# Mutating a minibinder against an Hsp90 activator homologue domain

The target is an Activator of Hsp90 ATPase homologue 1/2-like C-terminal domain-containing protein from Actinomycetes: MVADIDAAVEVVWRYLTAGRGAWWPEMRFEAAVGSPLVETWVEGDRQMSATGSVTRCDAPHVLGFSWSEQSWDHPLEVVIELEAHGQGTFVTLTESGFSRARTPYSLPVEHDEGWRYHLARLKLTSEGEVVDVDVQ

The starting binder has 85 residues: REEVDAYESFDDYVERLYRYYAALPNPEDPDRIEIRRLLEELRSGKLSEEERREKAERLRELIARQAKYSRYAQFLAKELERELR

Computed backbone of the complex, before any changes:
């Protein structure tokens, strides 16, 4: 999955890491290899979570992490790459490991929609827009 | 490799919804049956302006109910509200 963001790499990196609360407050980690990662959300009356750790952090170009829900056999791996492209940033996001994790067969499609939602909000926020965040 | 756009047309959004709901488990869920039927009608190109408006409003109601099943349904519901504005 890719995005073109009309903001400098350092701006995008800041919103991807220290500034993530402006567009994705549910995702919590420090941007350092080995740091724990926790994401929380609600589905109806159920409290949900995913946990993992930061696996790569080469500022301002590469952020990688693993994450898992309780029922998965193995974590998924996410790598986000930022490349300067003119005055803007080209973002590449990859998620892998679905077969090894033995996730539900619909999860890759569901995660595509989730990443589209979050990357659009990273783009808008990095470009100076304010997005709505529902604090739990 | 999909490109993320912060804005898309209603017709493109209907195609995204169609792909999403066609891939979900539990296809026998009455709401999901009706959602898929509405999306087929909306993507057909055969509806009058009034019919499109009526079916889009019904779709909004059904998709809003899906939000309790999945955060991804929550994201799609928020996007549909924006599309119908």
């Amino acid at each position: 999955m890719v995005a073109d963001i009309d903001a400098a790499v350092e701006v995008v990196w800041r919103y991807l890491t220290a500034g993530r609360g402006a567009w994705w407050p549910e995702m919590r980690f420090e941007a350092a290899v080995g740091s724990p990662l926790v994401e929380t959300w609600v589905e109806g009356d159920r409290q949900m979570s995913a946990t993992g750790s930061v696996t790569r952090c080469d500022a301002p170009h590469v952020l990688g992490f693993s994450w898992s829900e309780q029922s998965w056999d193995h974590p998924l791996e996410v790598v986000i790459e930022l490349e300067a492209h003119g005055q803007g940033t080209f973002v590449t996001l990859t998620e892998s490991g679905f077969s090894r994790a033995r996730t539900p067969y619909s999860l890759p499609v569901e995660h595509d929609e989730g990443w589209r939602y979050h990357l659009a909000r990273l783009k808008l926020t990095s470009e100076g827009e304010v997005v709505d965040v529902d604090v739990q | 490799r999909e490109e993320v756009d912060a804005y898309e047309s209603f017709d493109d959004y209907v195609e995204r919804l169609y792909r999403y709901y066609a891939a979900l488990p539990n296809p026998e869920d009455p709401d999901r049956i009706e959602i898929r039927r509405l999306l087929e009608e909306l993507r057909s190109g055969k509806l009058s302006e009034e019919e499109r408006r009526e079916k889009a409003e019904r779709l909004r109601e059904l998709i809003a109910r899906q939000a309790k099943y999945s955060r991804y349904a929550q994201f799609l519901a928020k996007e549909l509200e924006r599309e119908l504005r």

The site centres on a target helix that runs from acidic Glu110 and Glu113, past Arg116 and Tyr117, to Ala120 and Leu124. The binder's first and fourth helices lie against it, and the fourth also reaches the target strand carrying Glu39 and Trp41. The binder's N-terminal loop follows the target's first strand.

All structures and binding outcomes here are predictions, with no measurements behind them. Each design is compared with the reference, the best sequence so far.

## Design 1: V4F

Binder Val4, in the N-terminal loop, sits among target Met1, Arg116, Leu119 and Ala120 and pairs its backbone with target Val2. Here V4F sharply lowers predicted binding. Phe4 touches only target Ala3 and Ala120, and binder residues 2 and 4 lose their backbone pairing. The ring is probably too bulky to let the loop lie flat.

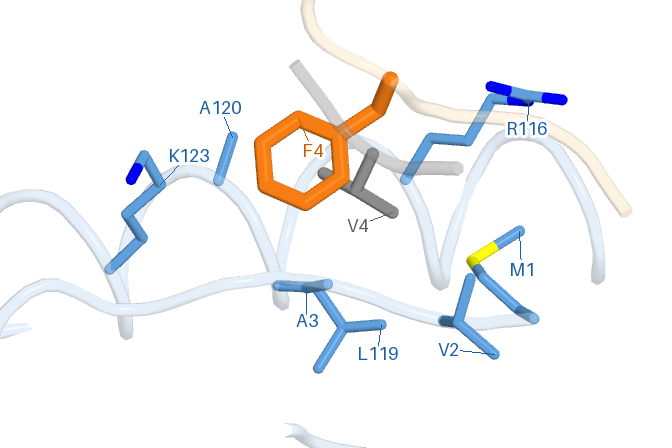
V4F, with the old side chain gray, the new one orange, and target residues, including Val2, Leu119 and Ala120, blue. The close-ups each come from a single predicted structure, whose polar contacts are dashed; the text follows the consensus of the predictions, so the two can differ.

## Design 2: L76Y

Binder Leu76, in helix 4, rests against target Glu113. My guess from the model is that L76Y weakens binding. Tyr76 adds a hydrogen bond to Glu113, but binder Glu3 and Arg71 lose backbone hydrogen bonds with target Arg116 and Glu43, which may outweigh that gain.

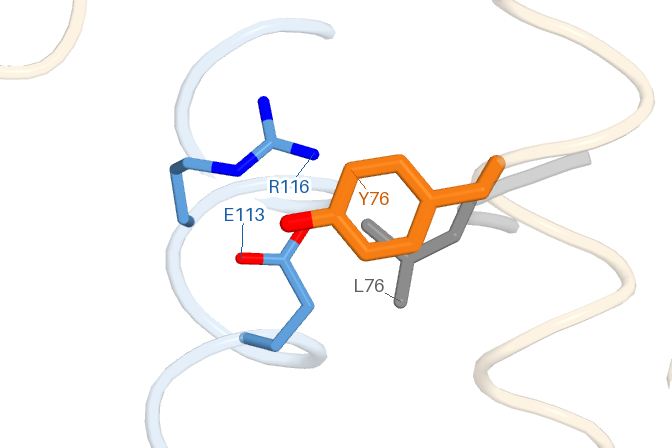
L76Y beside target Glu113 and Arg116.

## Design 3: Y20F

Binder Tyr20, in helix 1, lies over target Glu110 and Glu113. Once Y20F is in the sequence, predicted affinity is higher, and this becomes the reference. The ring keeps the same partners, so the hydroxyl seems dispensable and may be costly to bury. Elsewhere, binder Tyr7 gains a hydrogen bond to target Glu129, and binder Arg19 a salt bridge to target Asp112.

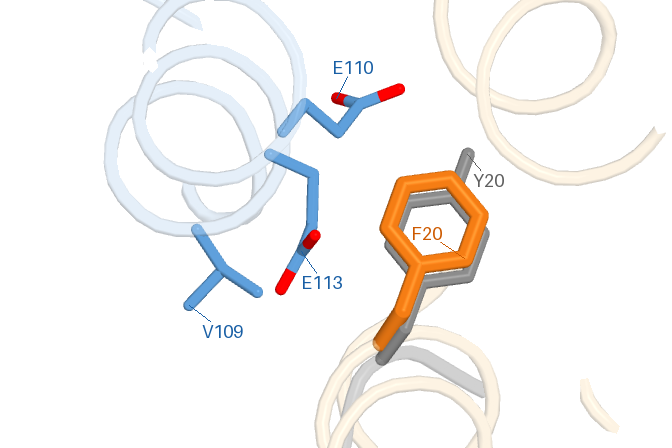
Y20F with target Val109, Glu110 and Glu113.

## Design 4: E3V, Y69N, Y72T

In the binder's loop, Glu3 touches target Val2, makes a backbone hydrogen bond with Arg116 and sits near the like-charged Asp4. Binder Tyr69, in helix 3, grazes target Glu43. Binder Tyr72, in helix 4, covers target Glu110, His111 and Gly114, hydrogen bonding to the histidine. Here the three mutations raise predicted binding and are carried forward.

Val3 keeps only the Val2 contact, Asn69 remains marginal, and Thr72 hydrogen bonds to target Glu110 and touches Glu113. Less repulsion from target Asp4 could help, but no mutation can be credited separately.

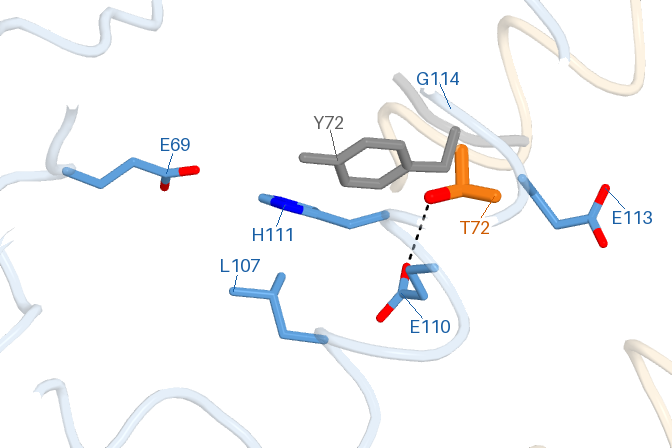
Y72T among target Glu110, His111, Glu113 and Gly114.

## Design 5: Y7H, A23S, L24Q, L76Y

The binder's loop residue Tyr7 contacts target Leu124, and its helix 1 residue Ala23 contacts target Val109. Binder Leu24, in the following loop, only brushes target Ser106 and Glu110, as Leu76 now does Glu113. I expect these mutations together to strengthen binding, and all four enter the reference.

His7 makes only faint contact and Ser23 none that lasts, while Gln24 settles against target Ser106 and Tyr76 hydrogen bonds to target Glu113. Binder Arg16 also packs against Glu113, and binder Arg82 gains a salt bridge to target Glu129. L76Y was unfavorable alone, so either its surroundings now suit it or the other mutations compensate.

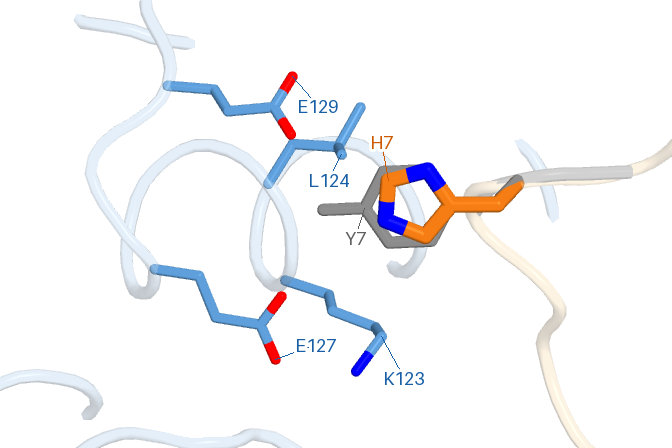
Y7H near target Leu124 and Glu129.

## Design 6: V4Y, Q24Y, R71N, Y76K

Binder Val4 holds the loop against the target, while Gln24 and Tyr76 meet target Ser106 and Glu113. Binder Arg71, in helix 4, forms a salt bridge with target Glu39 and leans on Trp41. With all four mutations in place, expected affinity is far lower, and no reliable complex emerges. Given V4F, I suspect the ring at position 4, though any of the others could contribute.

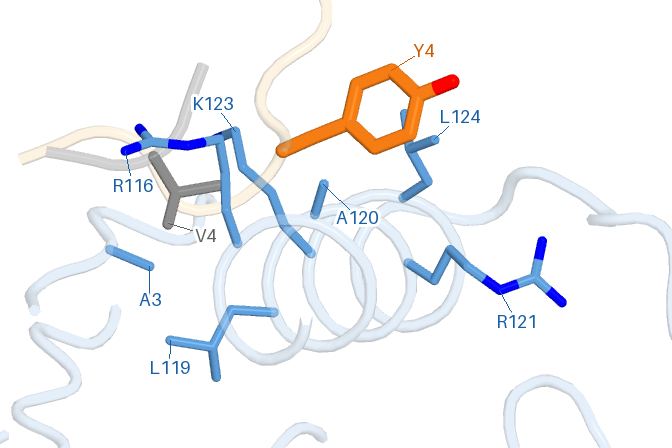
V4Y laid onto the reference pose, near target Leu119, Ala120 and Lys123.

## Design 7: Y76E

Binder Tyr76 offers target Glu113 both its ring and a hydrogen bond. Here Y76E greatly lowers predicted binding. The binder has no dependable placement, plausibly because one carboxylate would now face another.

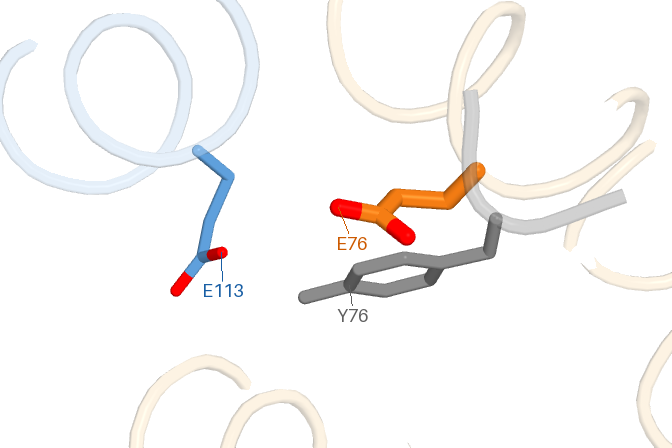
Y76E with target Glu113.

## Design 8: R71H

Binder Arg71 pairs with target Glu39 while lying against Trp41. My prediction is that R71H weakens binding severely. His71 keeps the tryptophan contact but loses the salt bridge, and binder Arg82 also parts from target Glu129. Histidine, shorter and mostly neutral, probably cannot supply the charge that Glu39 favors.

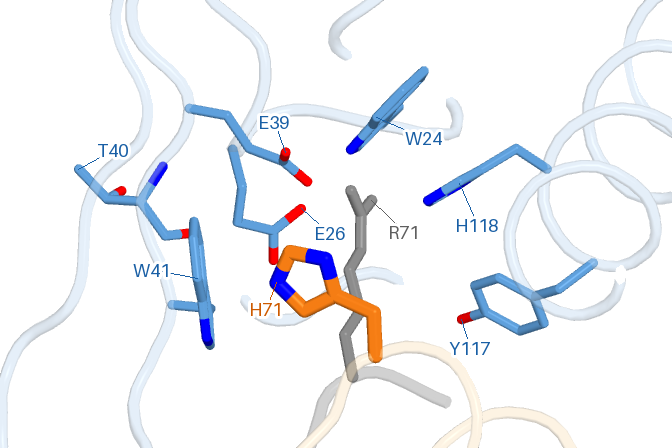
R71H near target Glu39 and Trp41, with the old binder laid onto the new pose.

## Design 9: R1V

Arg1, at the binder's tip, touches target Val2. Once R1V is in the sequence, computed affinity is about the same, so the reference keeps arginine. Val1 makes the same contact, and binder Glu2 picks up target Met1. The charge at position 1 seems to matter little.

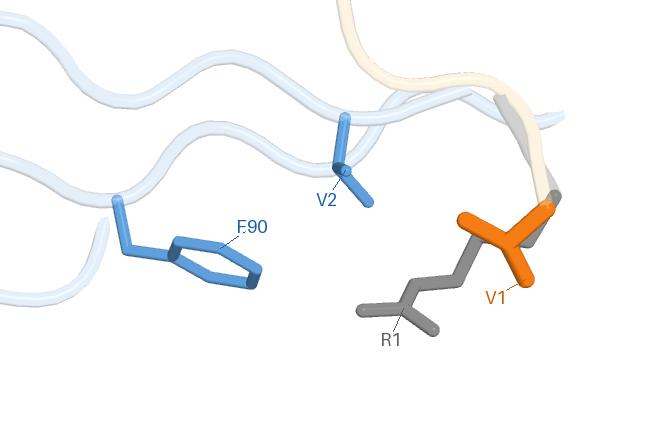
R1V beside target Val2 and Phe90.

## Design 10: F20V

Binder Phe20 covers target Val109 and Glu110 in the reference. Here F20V lowers modelled binding steeply. Val20 only skims target Val109 and Glu113, apparently too short to span the gap between the helices.

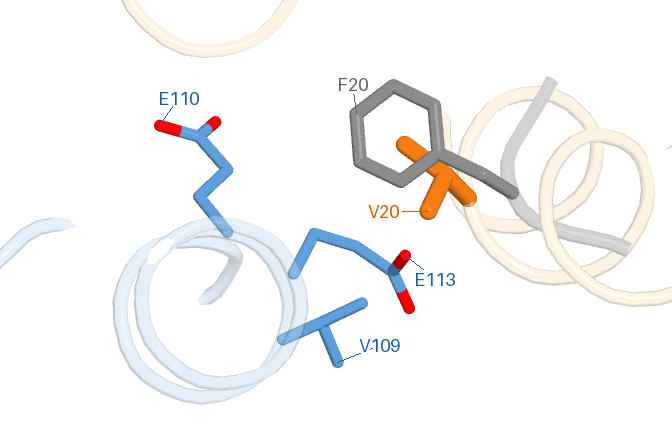
F20V opposite target Val109, Glu110 and Glu113.

## Design 11: A6M

Binder Ala6 nestles against target Ala120, Lys123 and Leu124. My expectation is that A6M weakens binding. Met6 retains Lys123 and Leu124 but loses Ala120, and the bridge from binder Arg82 to target Glu129 disappears. A small side chain probably lets the loop sit closer.

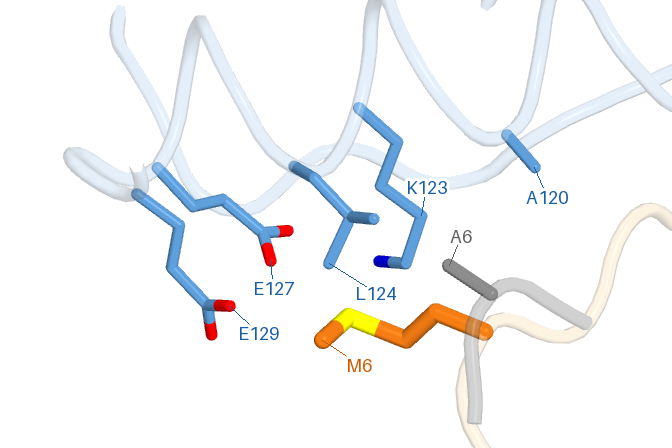
A6M with target Ala120, Lys123 and Leu124.

## Design 12: R16M

Binder Arg16, in helix 1, forms a salt bridge with target Glu113 and lies against target Arg116 despite their shared charge. With R16M in place, predicted affinity is much lower. No convincing bound arrangement remains, suggesting that a long neutral chain cannot replace the charge pair.

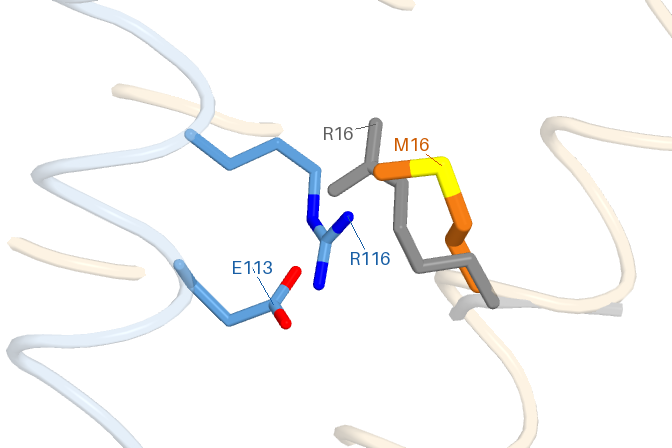
R16M laid onto the reference pose, beside target Glu113 and Arg116.

## Design 13: R16Y, F20N, K68E

Binder Arg16 and Phe20 meet the target helix around Glu113 and Val109, while binder Lys68, in helix 3, bonds backbone to backbone with target Gly44. Here the three mutations cut predicted binding drastically, leaving the binder's position uncertain. Removing both the charge and the ring from their helix 1 positions is a likely cause, and the share of K68E is unknown.

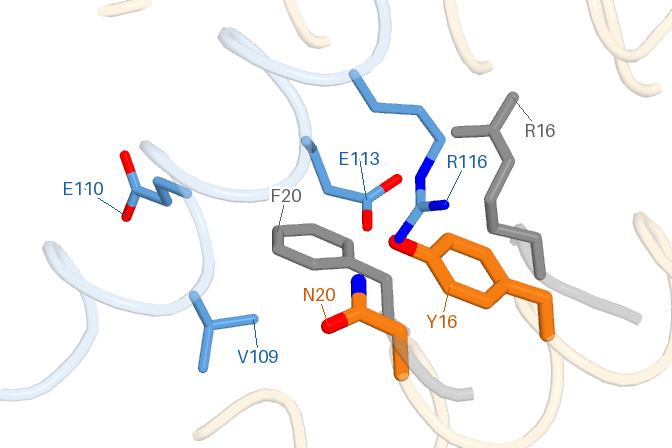
R16Y and F20N laid onto the reference pose, with target Val109, Glu110, Glu113 and Arg116.

## Design 14: V4S

In this reference, binder Val4 touches target Met1, Ala3, Leu119 and Ala120 and pairs with Val2. My guess from the model is that V4S weakens binding. Ser4 merely grazes target Lys123, and the loop slips: binder Arg1 takes over the backbone pairing with Val2, and binder Glu2 loses its salt bridge to target Arg116. Taken with V4F, this suggests that a compact hydrophobic side chain sets the loop's register.

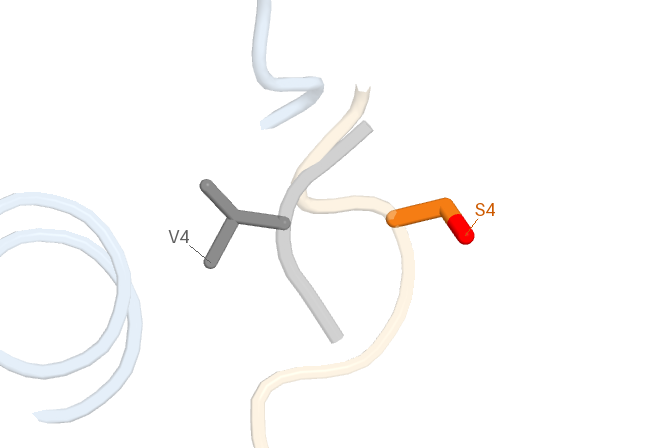
V4S, with the old binder laid onto the new pose and no target residue close enough to draw.

## Design 15: R16E

Binder Arg16 places its positive charge between target Glu113 and Arg116. Once R16E is in the sequence, expected affinity is far lower, with no trustworthy docked structure. Glutamate could in principle pair with Arg116, but as with methionine, losing the partner for Glu113 seems decisive.

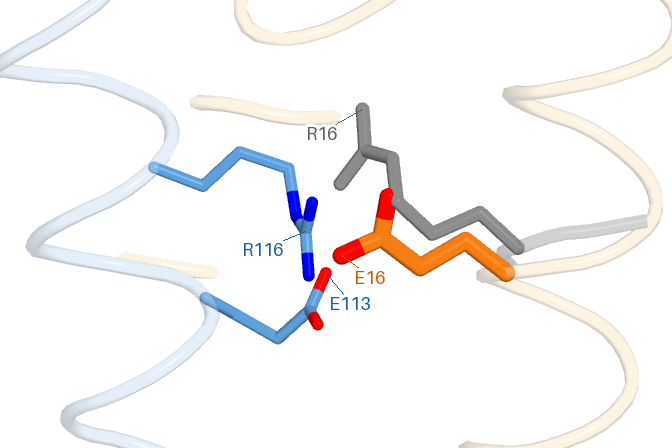
R16E laid onto the reference pose, near target Glu113 and Arg116.

## Design 16: E2L, R71N, R85Y

Binder Glu2 pairs with the backbone of target Val2 and the charge of Arg116. Binder Arg71 engages target Glu39 and Trp41, and the binder's terminal Arg85 has no regular partner. Here the mutations lower computed binding heavily, and the model cannot place the binder reliably. Lost salt bridges are my suspects, particularly at position 71, given R71H.

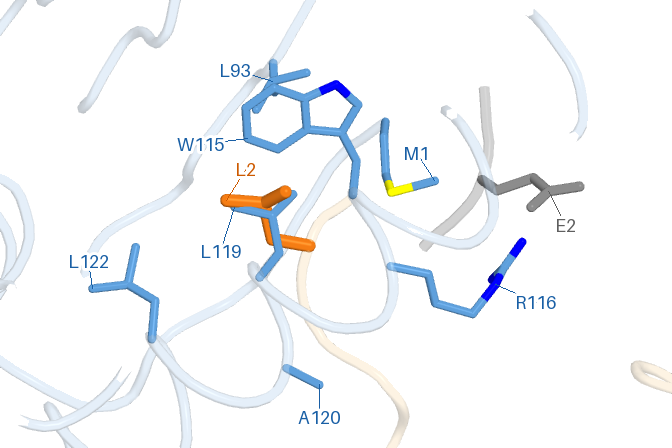
E2L laid onto the reference pose, near target Met1, Arg116 and Leu119.

## Design 17: E2M, V3E, A6R, Q24N

Binder Glu2 and Val3 run along target Val2, with Glu2 also bridging to Arg116. Binder Ala6 meets target Ala120, Lys123 and Leu124, and binder Gln24 meets target Ser106. I expect this set to weaken binding.

Met2 keeps the backbone pairing but trades its salt bridge for contact with target Met1 and Asp112. Glu3 regains its backbone hydrogen bond with target Arg116, and Asn24 makes only glancing contact. Arg6 forms salt bridges with target Glu127 and Glu129 but loses Ala120. Exposed charge pairs may not repay these losses, though the contacts do not settle the cause.

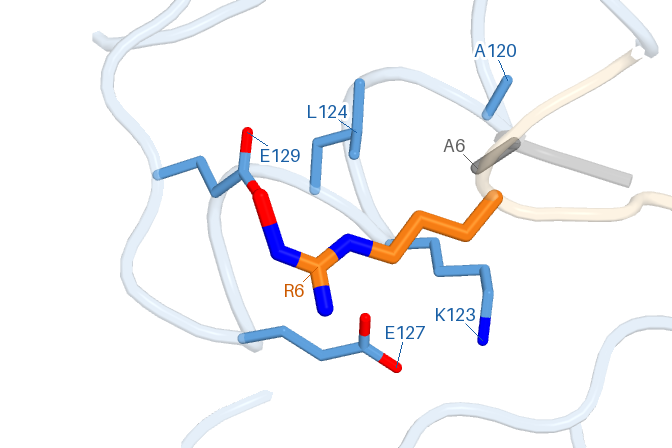
A6R with target Ala120, Lys123, Leu124, Glu127 and Glu129.

## What this target wants from a binder

The best overall is design 5, which carries E3V, Y7H, Y20F, A23S, L24Q, Y69N, Y72T and L76Y and is predicted to bind far better than the start, through a confidently modelled interface.

Its sequence is: REVVDAHESFDDYVERLYRFYASQPNPEDPDRIEIRRLLEELRSGKLSEEERREKAERLRELIARQAKNSRTAQFYAKELERELR

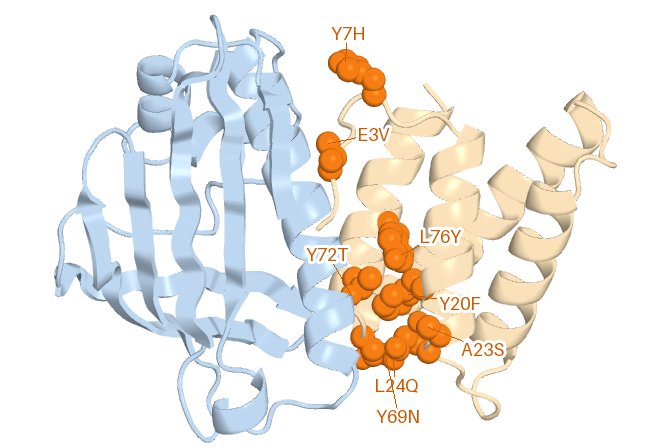
The whole final complex, with the target pale blue, the binder pale orange and side chains that differ from the start as orange spheres.

The predictions favor a binder loop lying close along the target's first strand, with compact, hydrophobic valine at position 4 and small alanine at 6. They disfavor a ring or serine at 4 and a long side chain at 6, whereas position 1 accepts arginine or valine.

Against the target helix, they favor a positive charge at binder position 16 for target Glu113, and a plain aromatic ring at 20. Binder Tyr76 can donate a hydrogen bond to that glutamate, although its own benefit is unproven, and an acid there is strongly disfavored. Binder position 71 is best served by a long cation that reaches target Glu39 while resting on Trp41. Binder Phe75, lying on target Gly114, Tyr117 and His118, also looks central but is never mutated.

Beyond the loop, the changes the predictions most clearly warn against are removing arginine from 16 or 71, shrinking Phe20, and setting a negative charge opposite target Glu113.